Researcher: The target is a barstar family protein from Bacteroidaceae, and the binder is an antibody Fv. Here are the two sequences.
Target: MKIIILNGKEQKTPTEVYNYIYEQLNDGYLLGKNAYALWDFLTTGVERPFKIKWINTEFFAQNNPQDFELLKELFNKLVNFDIEMKLDKKFEFSSNNISD
Starting binder, heavy then light chain: VH: QVQLVQSGAEVKKPGSSVKVSCKASGGTSIFGISGWVRQAPGQGLEWVGSVILIFGLANYARKFQGRVTITADKSSNIAYMELTSLRFEDTAVYYCARRDYIPYGRNKIRAKFAFDVWGQGTTVTVSS VL: QSALTQPPSASGSPGQSVTISCTGTYNDDEGDDLVSWYQQHAGKVPKLMIFEDNERPSGVPDRFSGSKSGNTASLTVSGLQAEDEADYYCSSRDYIKFRTVFGGGTKLTVL

Predicted structure:
């Protein structure tokens, strides 16, 4: 299973998150640096199974609170999308907890 | 057979807003993308934007960025396009259209790149 | 990719073949994303004729065919019939921003 580790100490901006995911999953070719393009890529461009694990999220969320919530929502909705599509192998997502 | 039925014609003044609805009926899938395409009188087709139905996330043509909002209500199977700060050149027929995500093999998903189901169109006229 | 260029018009006699081109603005060897073609009769809604460069939806006659080479897609209508007189639009998606683009359209006249 391919596992992509997002690290809030390393990817500090939304653009850095998009670029890192694309570098890990798509031969370095740059796709759109927005959530719509990321959703389309992760749904149709990546064979299951694969996982995204997001660590040190507080360092990203601090400076990018709206993008953090958007990307968390995207990953959680993709988990549910694969379940509802009844795929044999699925996308998985985990992150460290950030207390409110 | 899926059908897309749009709200009725609108006449609007410059500077106002319009909100067009697009209801899917006849056996719909929640795994789809609702697109919006307009056609000014005597002109070609112009993509306005699209929304991922299950997510509610939209993508817009650069020309409309900041003036358009495309949304979806998953529970009612209705998508909406709202265009603000209307101008005379926004006079057009506004179509909603649809494409689906489908399973591809056991571990893949495809989206059709093409809009295969179209609504009847909604004429929006911007005049003084 | 921000624009798709089509000839403004094309024509042919019944029984002939006509090819309509659709060219991306930038010529890289990668080309644009997958191309679709739409037919629109005067006063009617658009109808999908070709998707994924060369696939036909159910109910579209096989005299409509699509191809793509480099940054140019082509729609060929063979055995031309009077009812084929319509506007034809190509469409693709900018794979960078995932935005949809339509060509300017081609008016096909059957002589």
């Amino acid at each position: 299973m391919k596992i992509i580790i997002l690290n809030g100490k390393e990817q500090k901006t939304p653009t850095e998150v998009y670029n890192y995911i694309y570098e890990q999953l798509n031969d370095g070719y740059l796709l759109g640096k927005n959530a719509y393009a990321l959703w389309d890529f992760l749904t149709t461009g990546v064979e299951r199974p694969f996982k995204i694990k997001w660590i040190n999220t507080e360092f990203f969320a601090q400076n990018n609170p709206q993008d953090f919530e958007l990307l968390k929502e995207l990953f959680n909705k993709l988990v549910n999308f694969d379940i509802e599509m009844k795929l044999d192998k699925k996308f998985e997502f985990s992150s460290n907890n950030i207390s409110d | 057979q899926v059908q897309l039925v749009q709200s009725g014609a609108e006449v609007k003044k410059p500077g106002s807003s319009v909100k067009v609805s697009c209801k899917a009926s006849g056996g719909t899938s929640i795994f789809g993308i609702s697109g919006w395409v307009r056609q000014a009188p005597g002109q070609g087709l112009e993509w306005v934007g699209s929304v991922i139905l299950i997510f509610g996330l939209a993508n817009y043509a650069r020309k409309f960025q900041g003036r358009v909002t495309i949304t979806a209500d998953k529970s009612s199977n209705i998508a909406y396009m709202e265009l603000t700060s209307l101008r005379f050149e926004d006079t057009a027929v506004y179509y909603c259209a649809r494409r689906d995500y489908i399973p591809y093999g056991r571990n893949k998903i495809r989206a059709k790149f093409a809009f295969d189901v179209w609504g009847q169109g909604t004429t929006v006229t911007v005049s003084s | 990719q921000s624009a798709l260029t089509q000839p403004p018009s094309a024509s042919g006699s019944p029984g002939q073949s006509v090819t309509i081109s659709c060219t991306g603005t930038y010529n890289d060897d990668e080309g644009d994303d997958l191309v679709s073609w739409y037919q629109q009769h005067a006063g009617k809604v658009p109808k999908l004729m070709i998707f994924e460069d060369n696939e036909r939806p159910s109910g579209v006659p096989d005299r409509f065919s699509g191809s793509k080479s480099g940054n140019t897609a082509s729609l060929t209508v063979s055995g031309l019939q009077a009812e084929d007189e319509a506007d034809y639009y190509c469409s693709s998606r900018d794979y960078i921003k995932f935005r949809t683009v339509f060509g300017g359209g081609t008016k096909l006249t059957v002589l």
What does the site look like?

Modeller: It centers on two target helices, with Tyr36, Trp39 and Asp40 on one and Leu70, Glu73, Leu74, Lys77, Phe81 and Met85 on the other. Loops around Leu30, Glu47 and Asp88 form the rim. Greasy and aromatic surface lies beside acidic spots. Below, H: and L: mark the binder's heavy and light chains, numbered sequentially; residues without a prefix are the target's. Structures and binding effects here are all computed estimates, which only experiments could confirm.

Researcher: Start in CDR-H2 with H:I52Y, joined by H:A111V in CDR-H3. H:Ile52 sits against Tyr36 and Trp39, while H:Ala111 only grazes Thr44. How does the design fare?

Modeller: It ranks far worse in the predictions, so the start remains the running best. Neither new residue is placed reliably, so there are no contacts to interpret. The larger, more polar tyrosine may not suit the space isoleucine fills, but the valine came with it and the two can't be separated.

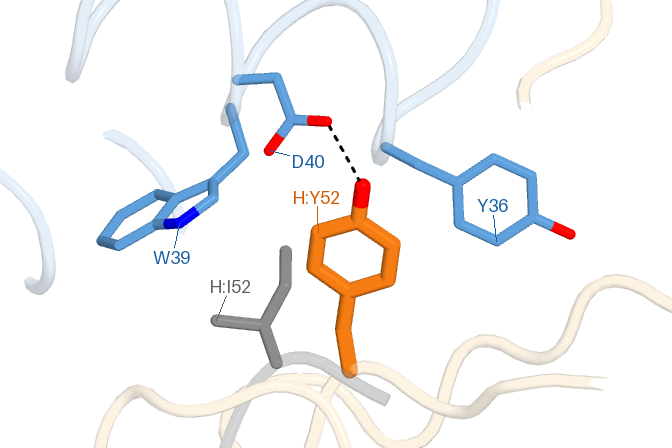
H:I52Y in close-up, with the old side chain gray, the new one orange, and target residues Tyr36, Trp39 and Asp40 blue. In every panel, a dashed line is a polar contact in that particular model; only those that persist from model to model count as bonds in the text.

Researcher: Now H:L57F/L:Y95F on the same starting design. H:Leu57, in CDR-H2, covers Ala35 and Tyr36. L:Tyr95, in CDR-L3, lightly meets Leu31 and Gly32.

Modeller: The predicted effect is strongly negative, and the running best stands. H:Phe57 keeps both contacts and adds Leu70, yet H:Ile54 next door trades Trp39 for Lys77. A plausible reading is that the bulkier ring disturbs its neighbors, though L:Y95F could also contribute.

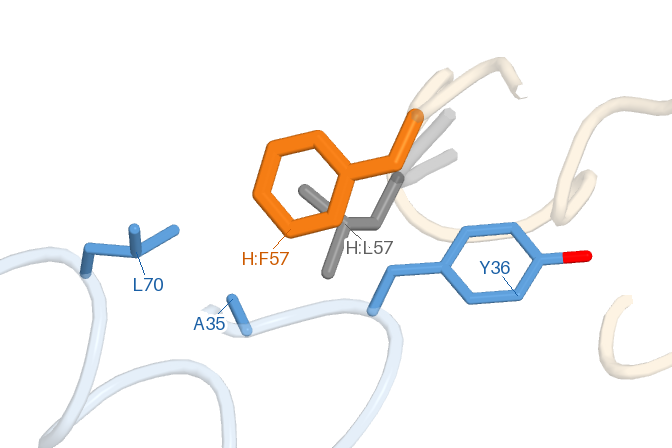
H:L57F in close-up beside target residues Ala35, Tyr36 and Leu70.

Researcher: Next, H:R106P/L:F98Q. H:Arg106, in CDR-H3, lies against Asp88 and shares a backbone-to-backbone hydrogen bond with it. L:Phe98, in CDR-L3, touches Tyr36, Ala37 and Asp40.

Modeller: This design scores above the start in the predictions and becomes the running best. H:Pro106 retains both the contact and the backbone bond. L:Gln98 keeps its three neighbors and adds a hydrogen bond to Asp40, a likely benefit of a polar side chain beside an acid. The share due to each edit is unknown.

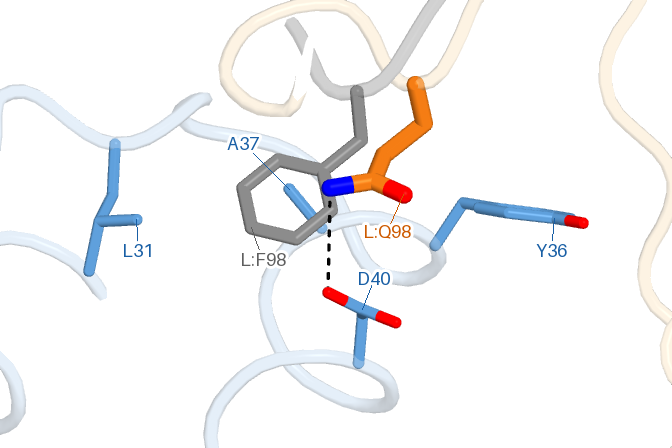
L:F98Q in close-up with target residues Leu31, Tyr36, Ala37 and Asp40.

Researcher: On that design, consider H:Y104E/H:K108R, both in CDR-H3. H:Tyr104 has no steady target contact; H:Lys108 rests on Glu47.

Modeller: The pair is predicted to be neutral, so it is not carried forward. H:Glu104 still finds no partner. H:Arg108 stays on Glu47 and now forms a salt bridge with it, as opposite charges allow, but that brings no visible gain in this pairing.

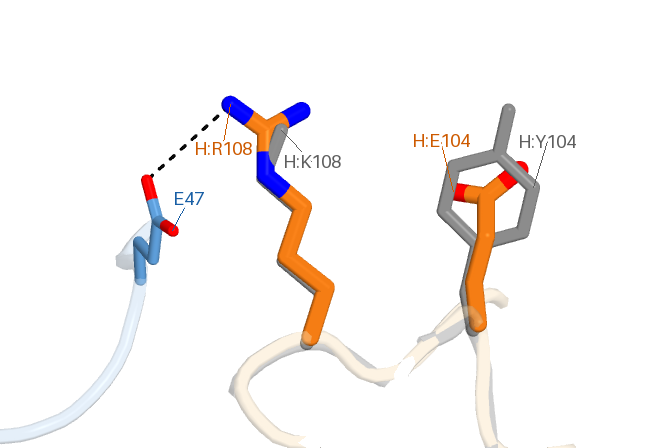
H:Y104E and H:K108R in close-up, with target residue Glu47.

Researcher: What about H:F31R/H:Y101F? H:Phe31, in CDR-H1, touches Phe81, Glu84 and Met85. H:Tyr101, in CDR-H3, hydrogen-bonds to Trp39 and lies against Thr44 and Phe81.

Modeller: It ranks far worse in the predictions, leaving the running best unchanged. H:Arg31 holds on to Met85 alone. H:Phe101 keeps its packing but, without a hydroxyl, loses the bond to Trp39. Both losses probably hurt: a charge replaces a greasy side chain, and a polar link disappears.

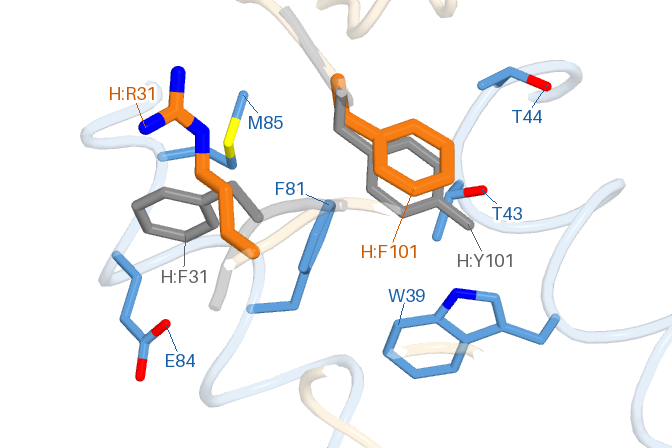
H:F31R and H:Y101F in close-up, with target residues Trp39, Thr43, Thr44, Phe81, Glu84 and Met85.

Researcher: Then H:I30H/H:P106W. H:Ile30, in CDR-H1, leans on Glu84, and H:Pro106 holds its place at Asp88.

Modeller: The predicted effect is negative, and the edits are dropped. H:His30 has no steady contact. H:Trp106 keeps the backbone bond to Asp88 but not the side-chain packing. Elsewhere H:Phe31 leaves Met85 and H:Ile54 leaves Phe81. Bulky tryptophan may fit poorly at this rim, though the histidine could share the blame.

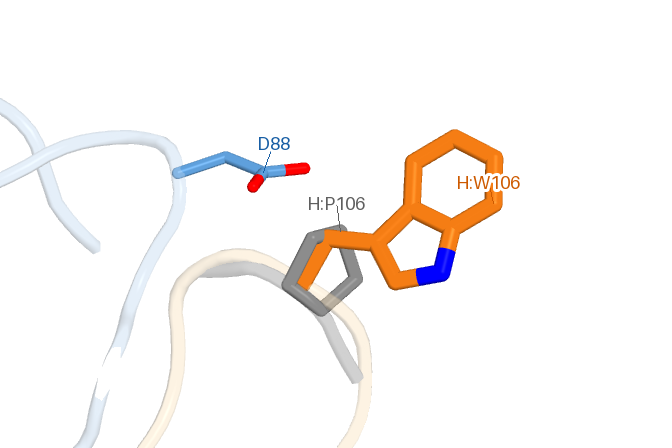
H:P106W in close-up next to target residue Asp88.

Researcher: Try H:N59E/H:Y101R. H:Asn59, in CDR-H2, sits on Tyr36, and H:Tyr101 has its bond to Trp39 and its packing on Thr44 and Phe81.

Modeller: That design scores far below the running best in the predictions, which stays put. H:Glu59 still meets Tyr36. H:Arg101 gains a salt bridge with Asp40 and hydrogen bonds to Thr43, yet gives up Trp39, and H:Ile54 leaves Trp39 too. The new polar contacts apparently don't make up for what is lost around that tryptophan.

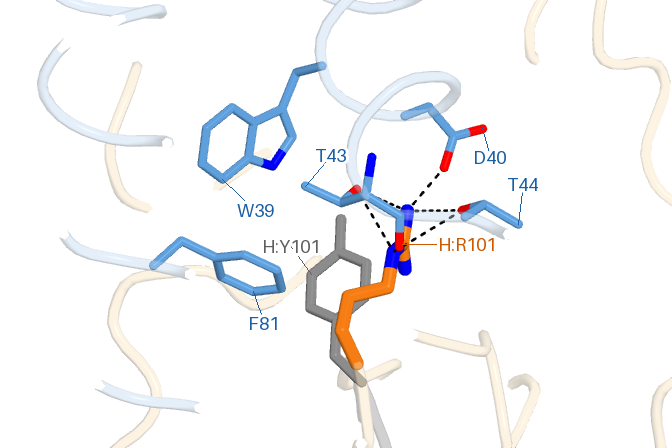
H:Y101R in close-up, with target residues Trp39, Asp40, Thr43, Thr44 and Phe81.

Researcher: And H:I102L/H:K108R, again in CDR-H3? H:Ile102 just brushes Met85, and H:Lys108 rests on Glu47.

Modeller: Predicted to be neutral, so the running best is kept. H:Leu102 brushes Met85 as before, a small change between similar greasy residues. H:Arg108 again forms the salt bridge with Glu47, again without a clear gain.

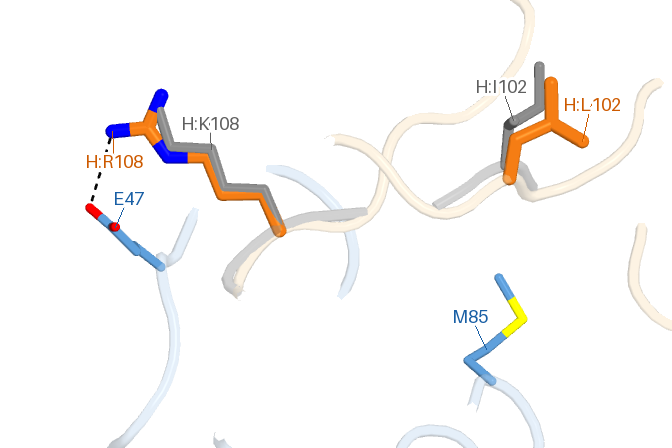
H:I102L and H:K108R in close-up, with target residues Glu47 and Met85.

Researcher: Now three together: H:I54V/H:Y101H/H:P103Y. H:Ile54, in CDR-H2, touches Trp39 and Phe81; H:Tyr101 bonds to Trp39; H:Pro103, in CDR-H3, touches Met85.

Modeller: It ranks worse in the predictions and is not carried forward. H:Val54 ends up on Lys77 instead. H:His101 bonds to Thr43 rather than Trp39, and H:Tyr103 moves to Leu87. The common thread is lost contact with Trp39, a probable cause, but no single edit can be blamed.

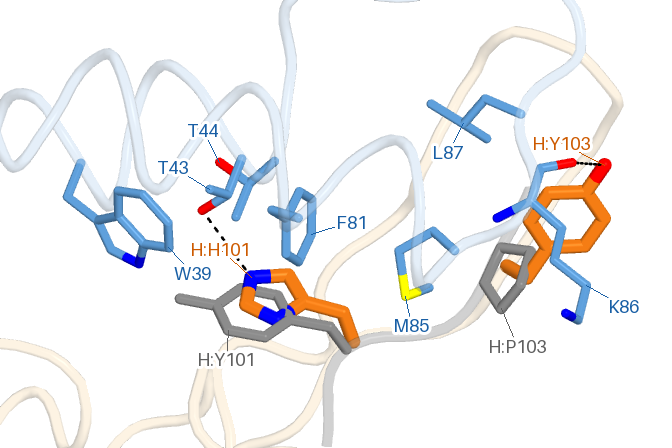
H:Y101H and H:P103Y in close-up, with target residues Trp39, Thr43, Thr44, Phe81, Met85, Lys86 and Leu87.

Researcher: Another triple, H:I30V/H:F55G/H:P103I. H:Ile30 leans on Glu84 and H:Pro103 on Met85. H:Phe55, in CDR-H2, spans Trp39, Leu70, Glu73 and Leu74.

Modeller: The predicted effect is strongly negative, and the running best holds. H:Gly55 has only a backbone hydrogen bond to Glu73. H:Val30 loses steady contact, while H:Ile103 keeps Met85 and adds Leu87. Removing the large aromatic side chain at 55 is the likeliest harm, though the edits are not tested apart.

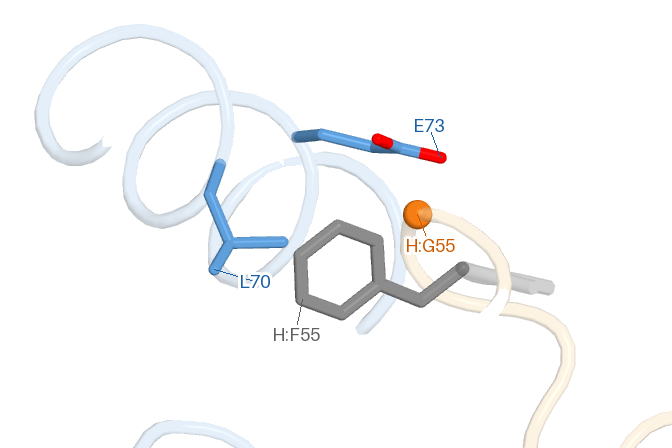
H:F55G in close-up, the old binder laid onto the new pose, with target residues Leu70 and Glu73.

Researcher: Consider H:I33T/L:R93V. H:Ile33, in CDR-H1, makes slight contact with Tyr36. L:Arg93, in CDR-L3, forms a salt bridge with Asp40.

Modeller: This one scores below the running best in the predictions, so neither edit is kept. H:Thr33 touches Tyr36 as lightly as before. L:Val93 has no steady contact, since an uncharged side chain cannot replace the salt bridge. H:Tyr101 now bonds to Asp40, but H:Phe55 loses Trp39. The missing charge pair is a reasonable suspect.

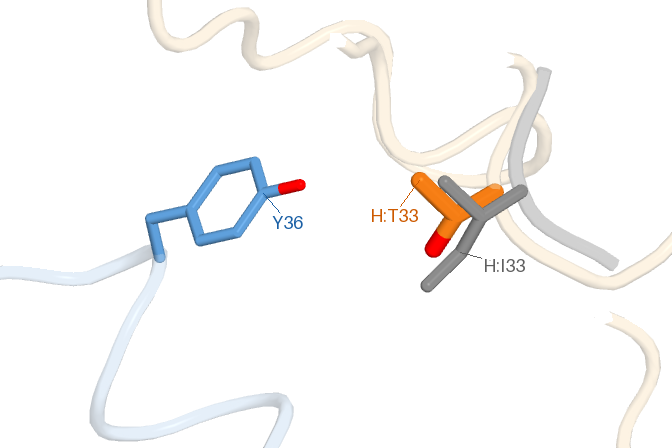
H:I33T in close-up beside target residue Tyr36.

Researcher: Next, H:P103R/H:K108R/H:F113R, all in CDR-H3. H:Pro103 touches Met85, H:Lys108 rests on Glu47, and H:Phe113 has no steady contact.

Modeller: It ranks better in the predictions and becomes the running best. H:Arg103 lies along Leu87, H:Arg108 pairs with Glu47, and H:Arg113 grazes Thr44. H:Asn107 and H:Ile109 also gain hydrogen bonds, to Lys89 and Gly45. As H:K108R is part of two neutral designs, the gain may depend more on the other arginines or on the combination.

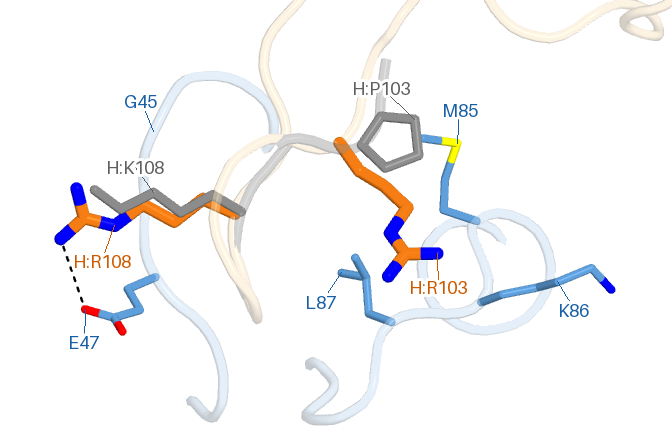
H:P103R and H:K108R in close-up, with target residues Gly45, Glu47, Met85, Lys86 and Leu87.

Researcher: Back to CDR-L3 with L:I96N/L:Q98K. L:Ile96 touches Leu30; L:Gln98 meets Tyr36, Ala37 and Asp40.

Modeller: The predicted effect is neutral, and the running best stays. L:Asn96 gives up Leu30 for faint contact with Gly32 and Ala37. L:Lys98 keeps its neighbors and forms a salt bridge with Asp40. A greasy contact lost and a charge pair gained may offset each other.

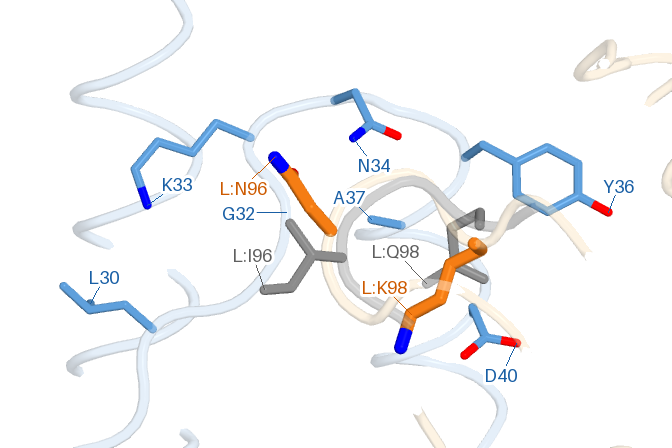
L:I96N and L:Q98K in close-up, with target residues Leu30, Gly32, Lys33, Asn34, Tyr36, Ala37 and Asp40.

Researcher: How about H:F31L/H:Y104Q? H:Phe31 touches Phe81, Glu84 and Met85, and H:Tyr104 has no steady contact.

Modeller: Predicted to be beneficial, and it becomes the running best. H:Leu31 keeps all three contacts, being greasy as well, and H:Gln104 still touches nothing steadily. The edited positions therefore don't explain the gain. Elsewhere, H:Arg113 now forms a salt bridge with Asp40, which may help.

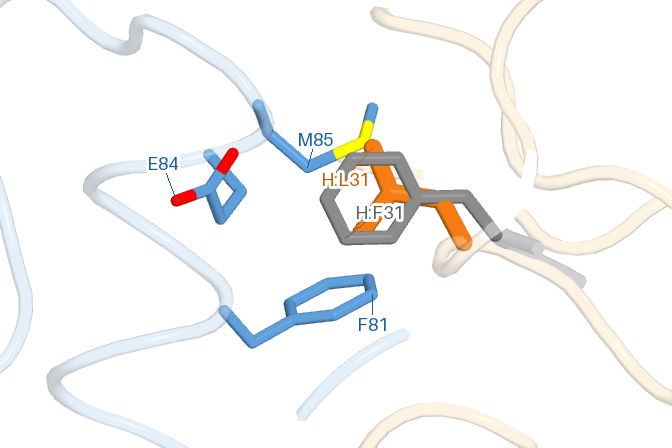
H:F31L in close-up, with target residues Phe81, Glu84 and Met85.

Researcher: And H:F55Q/H:I109L/H:A111P? H:Phe55 spans Trp39, Leu70, Glu73, Leu74 and Lys77. H:Ile109, in CDR-H3, touches Thr43, Phe81, Met85 and Leu87 and has a backbone bond with Gly45. H:Ala111 grazes Thr43 and Thr44.

Modeller: It ranks far worse in the predictions, so the edits are dropped. H:Gln55 loses Leu70 and Glu73, though it bonds to the backbone of Leu74. H:Leu109 keeps only Phe81, and H:Pro111 only a light touch on Thr44. The H:Arg113 salt bridge goes as well. Lost greasy contact is the likely theme, with the shares unresolved.

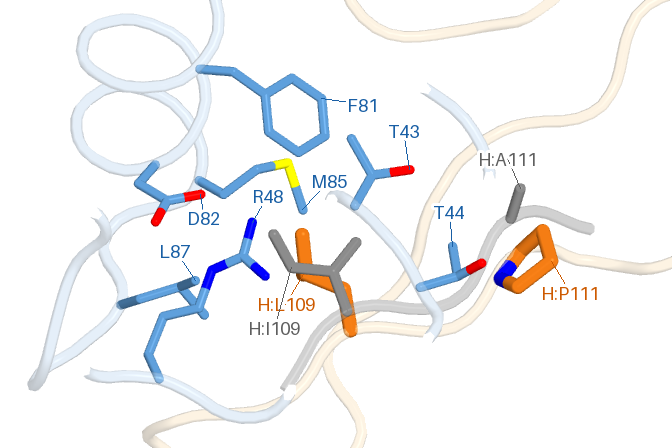
H:I109L and H:A111P in close-up, with target residues Thr43, Thr44, Arg48, Phe81, Asp82, Met85 and Leu87.

Researcher: So which design is the overall best?

Modeller: The one with H:F31L/H:Y104Q added to the earlier gains. It carries H:F31L, H:P103R, H:Y104Q, H:R106P, H:K108R, H:F113R and L:F98Q, and is predicted to rank far better than the start.
Final binder, heavy then light chain: VH: QVQLVQSGAEVKKPGSSVKVSCKASGGTSILGISGWVRQAPGQGLEWVGSVILIFGLANYARKFQGRVTITADKSSNIAYMELTSLRFEDTAVYYCARRDYIRQGPNRIRAKRAFDVWGQGTTVTVSS VL: QSALTQPPSASGSPGQSVTISCTGTYNDDEGDDLVSWYQQHAGKVPKLMIFEDNERPSGVPDRFSGSKSGNTASLTVSGLQAEDEADYYCSSRDYIKQRTVFGGGTKLTVL

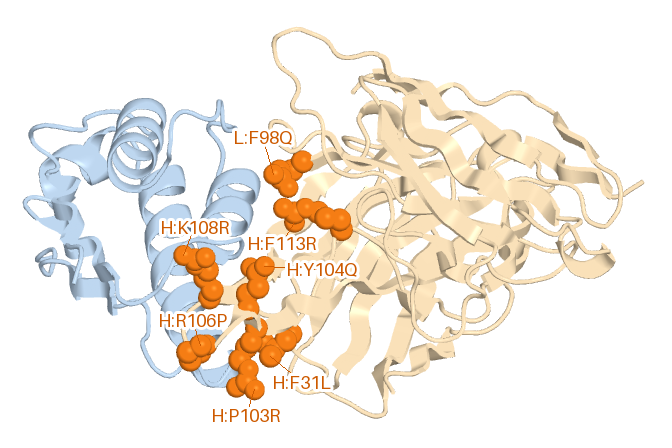
The whole final complex, target pale blue and binder pale orange, with side chains that differ from the start as orange spheres.

Researcher: What does this target want from a binder?

Modeller: The predictions favor a greasy center with a charged rim. In CDR-H2, keep isoleucine at H:52 and H:54, phenylalanine at H:55 and leucine at H:57, covering Tyr36, Trp39 and the Leu70 to Lys77 stretch. Every replacement tried there sits in a losing design, though always alongside other edits. H:31 wants a greasy side chain: leucine appears in a gain, arginine in a large loss.

In CDR-H3, keep H:Tyr101. Phenylalanine, arginine and histidine all lose its bond to Trp39, and all appear in losing designs. H:Ile109 also looks worth keeping, on thinner evidence.

Around the rim, match the acids. L:Arg93 and H:Arg113 pair with Asp40, and H:Arg108 with Glu47, though that last swap looks neutral in two pairings. At L:98, a polar or positive side chain suits Asp40. H:106 accepts compact proline, while tryptophan appears in a loss.

Avoid trading contact with Trp39 for new polar bonds, or hollowing out H:55. One loose end is H:Lys74, which sits near Lys77, like charge facing like. Most edits are tested in company, so these are leanings to check one at a time.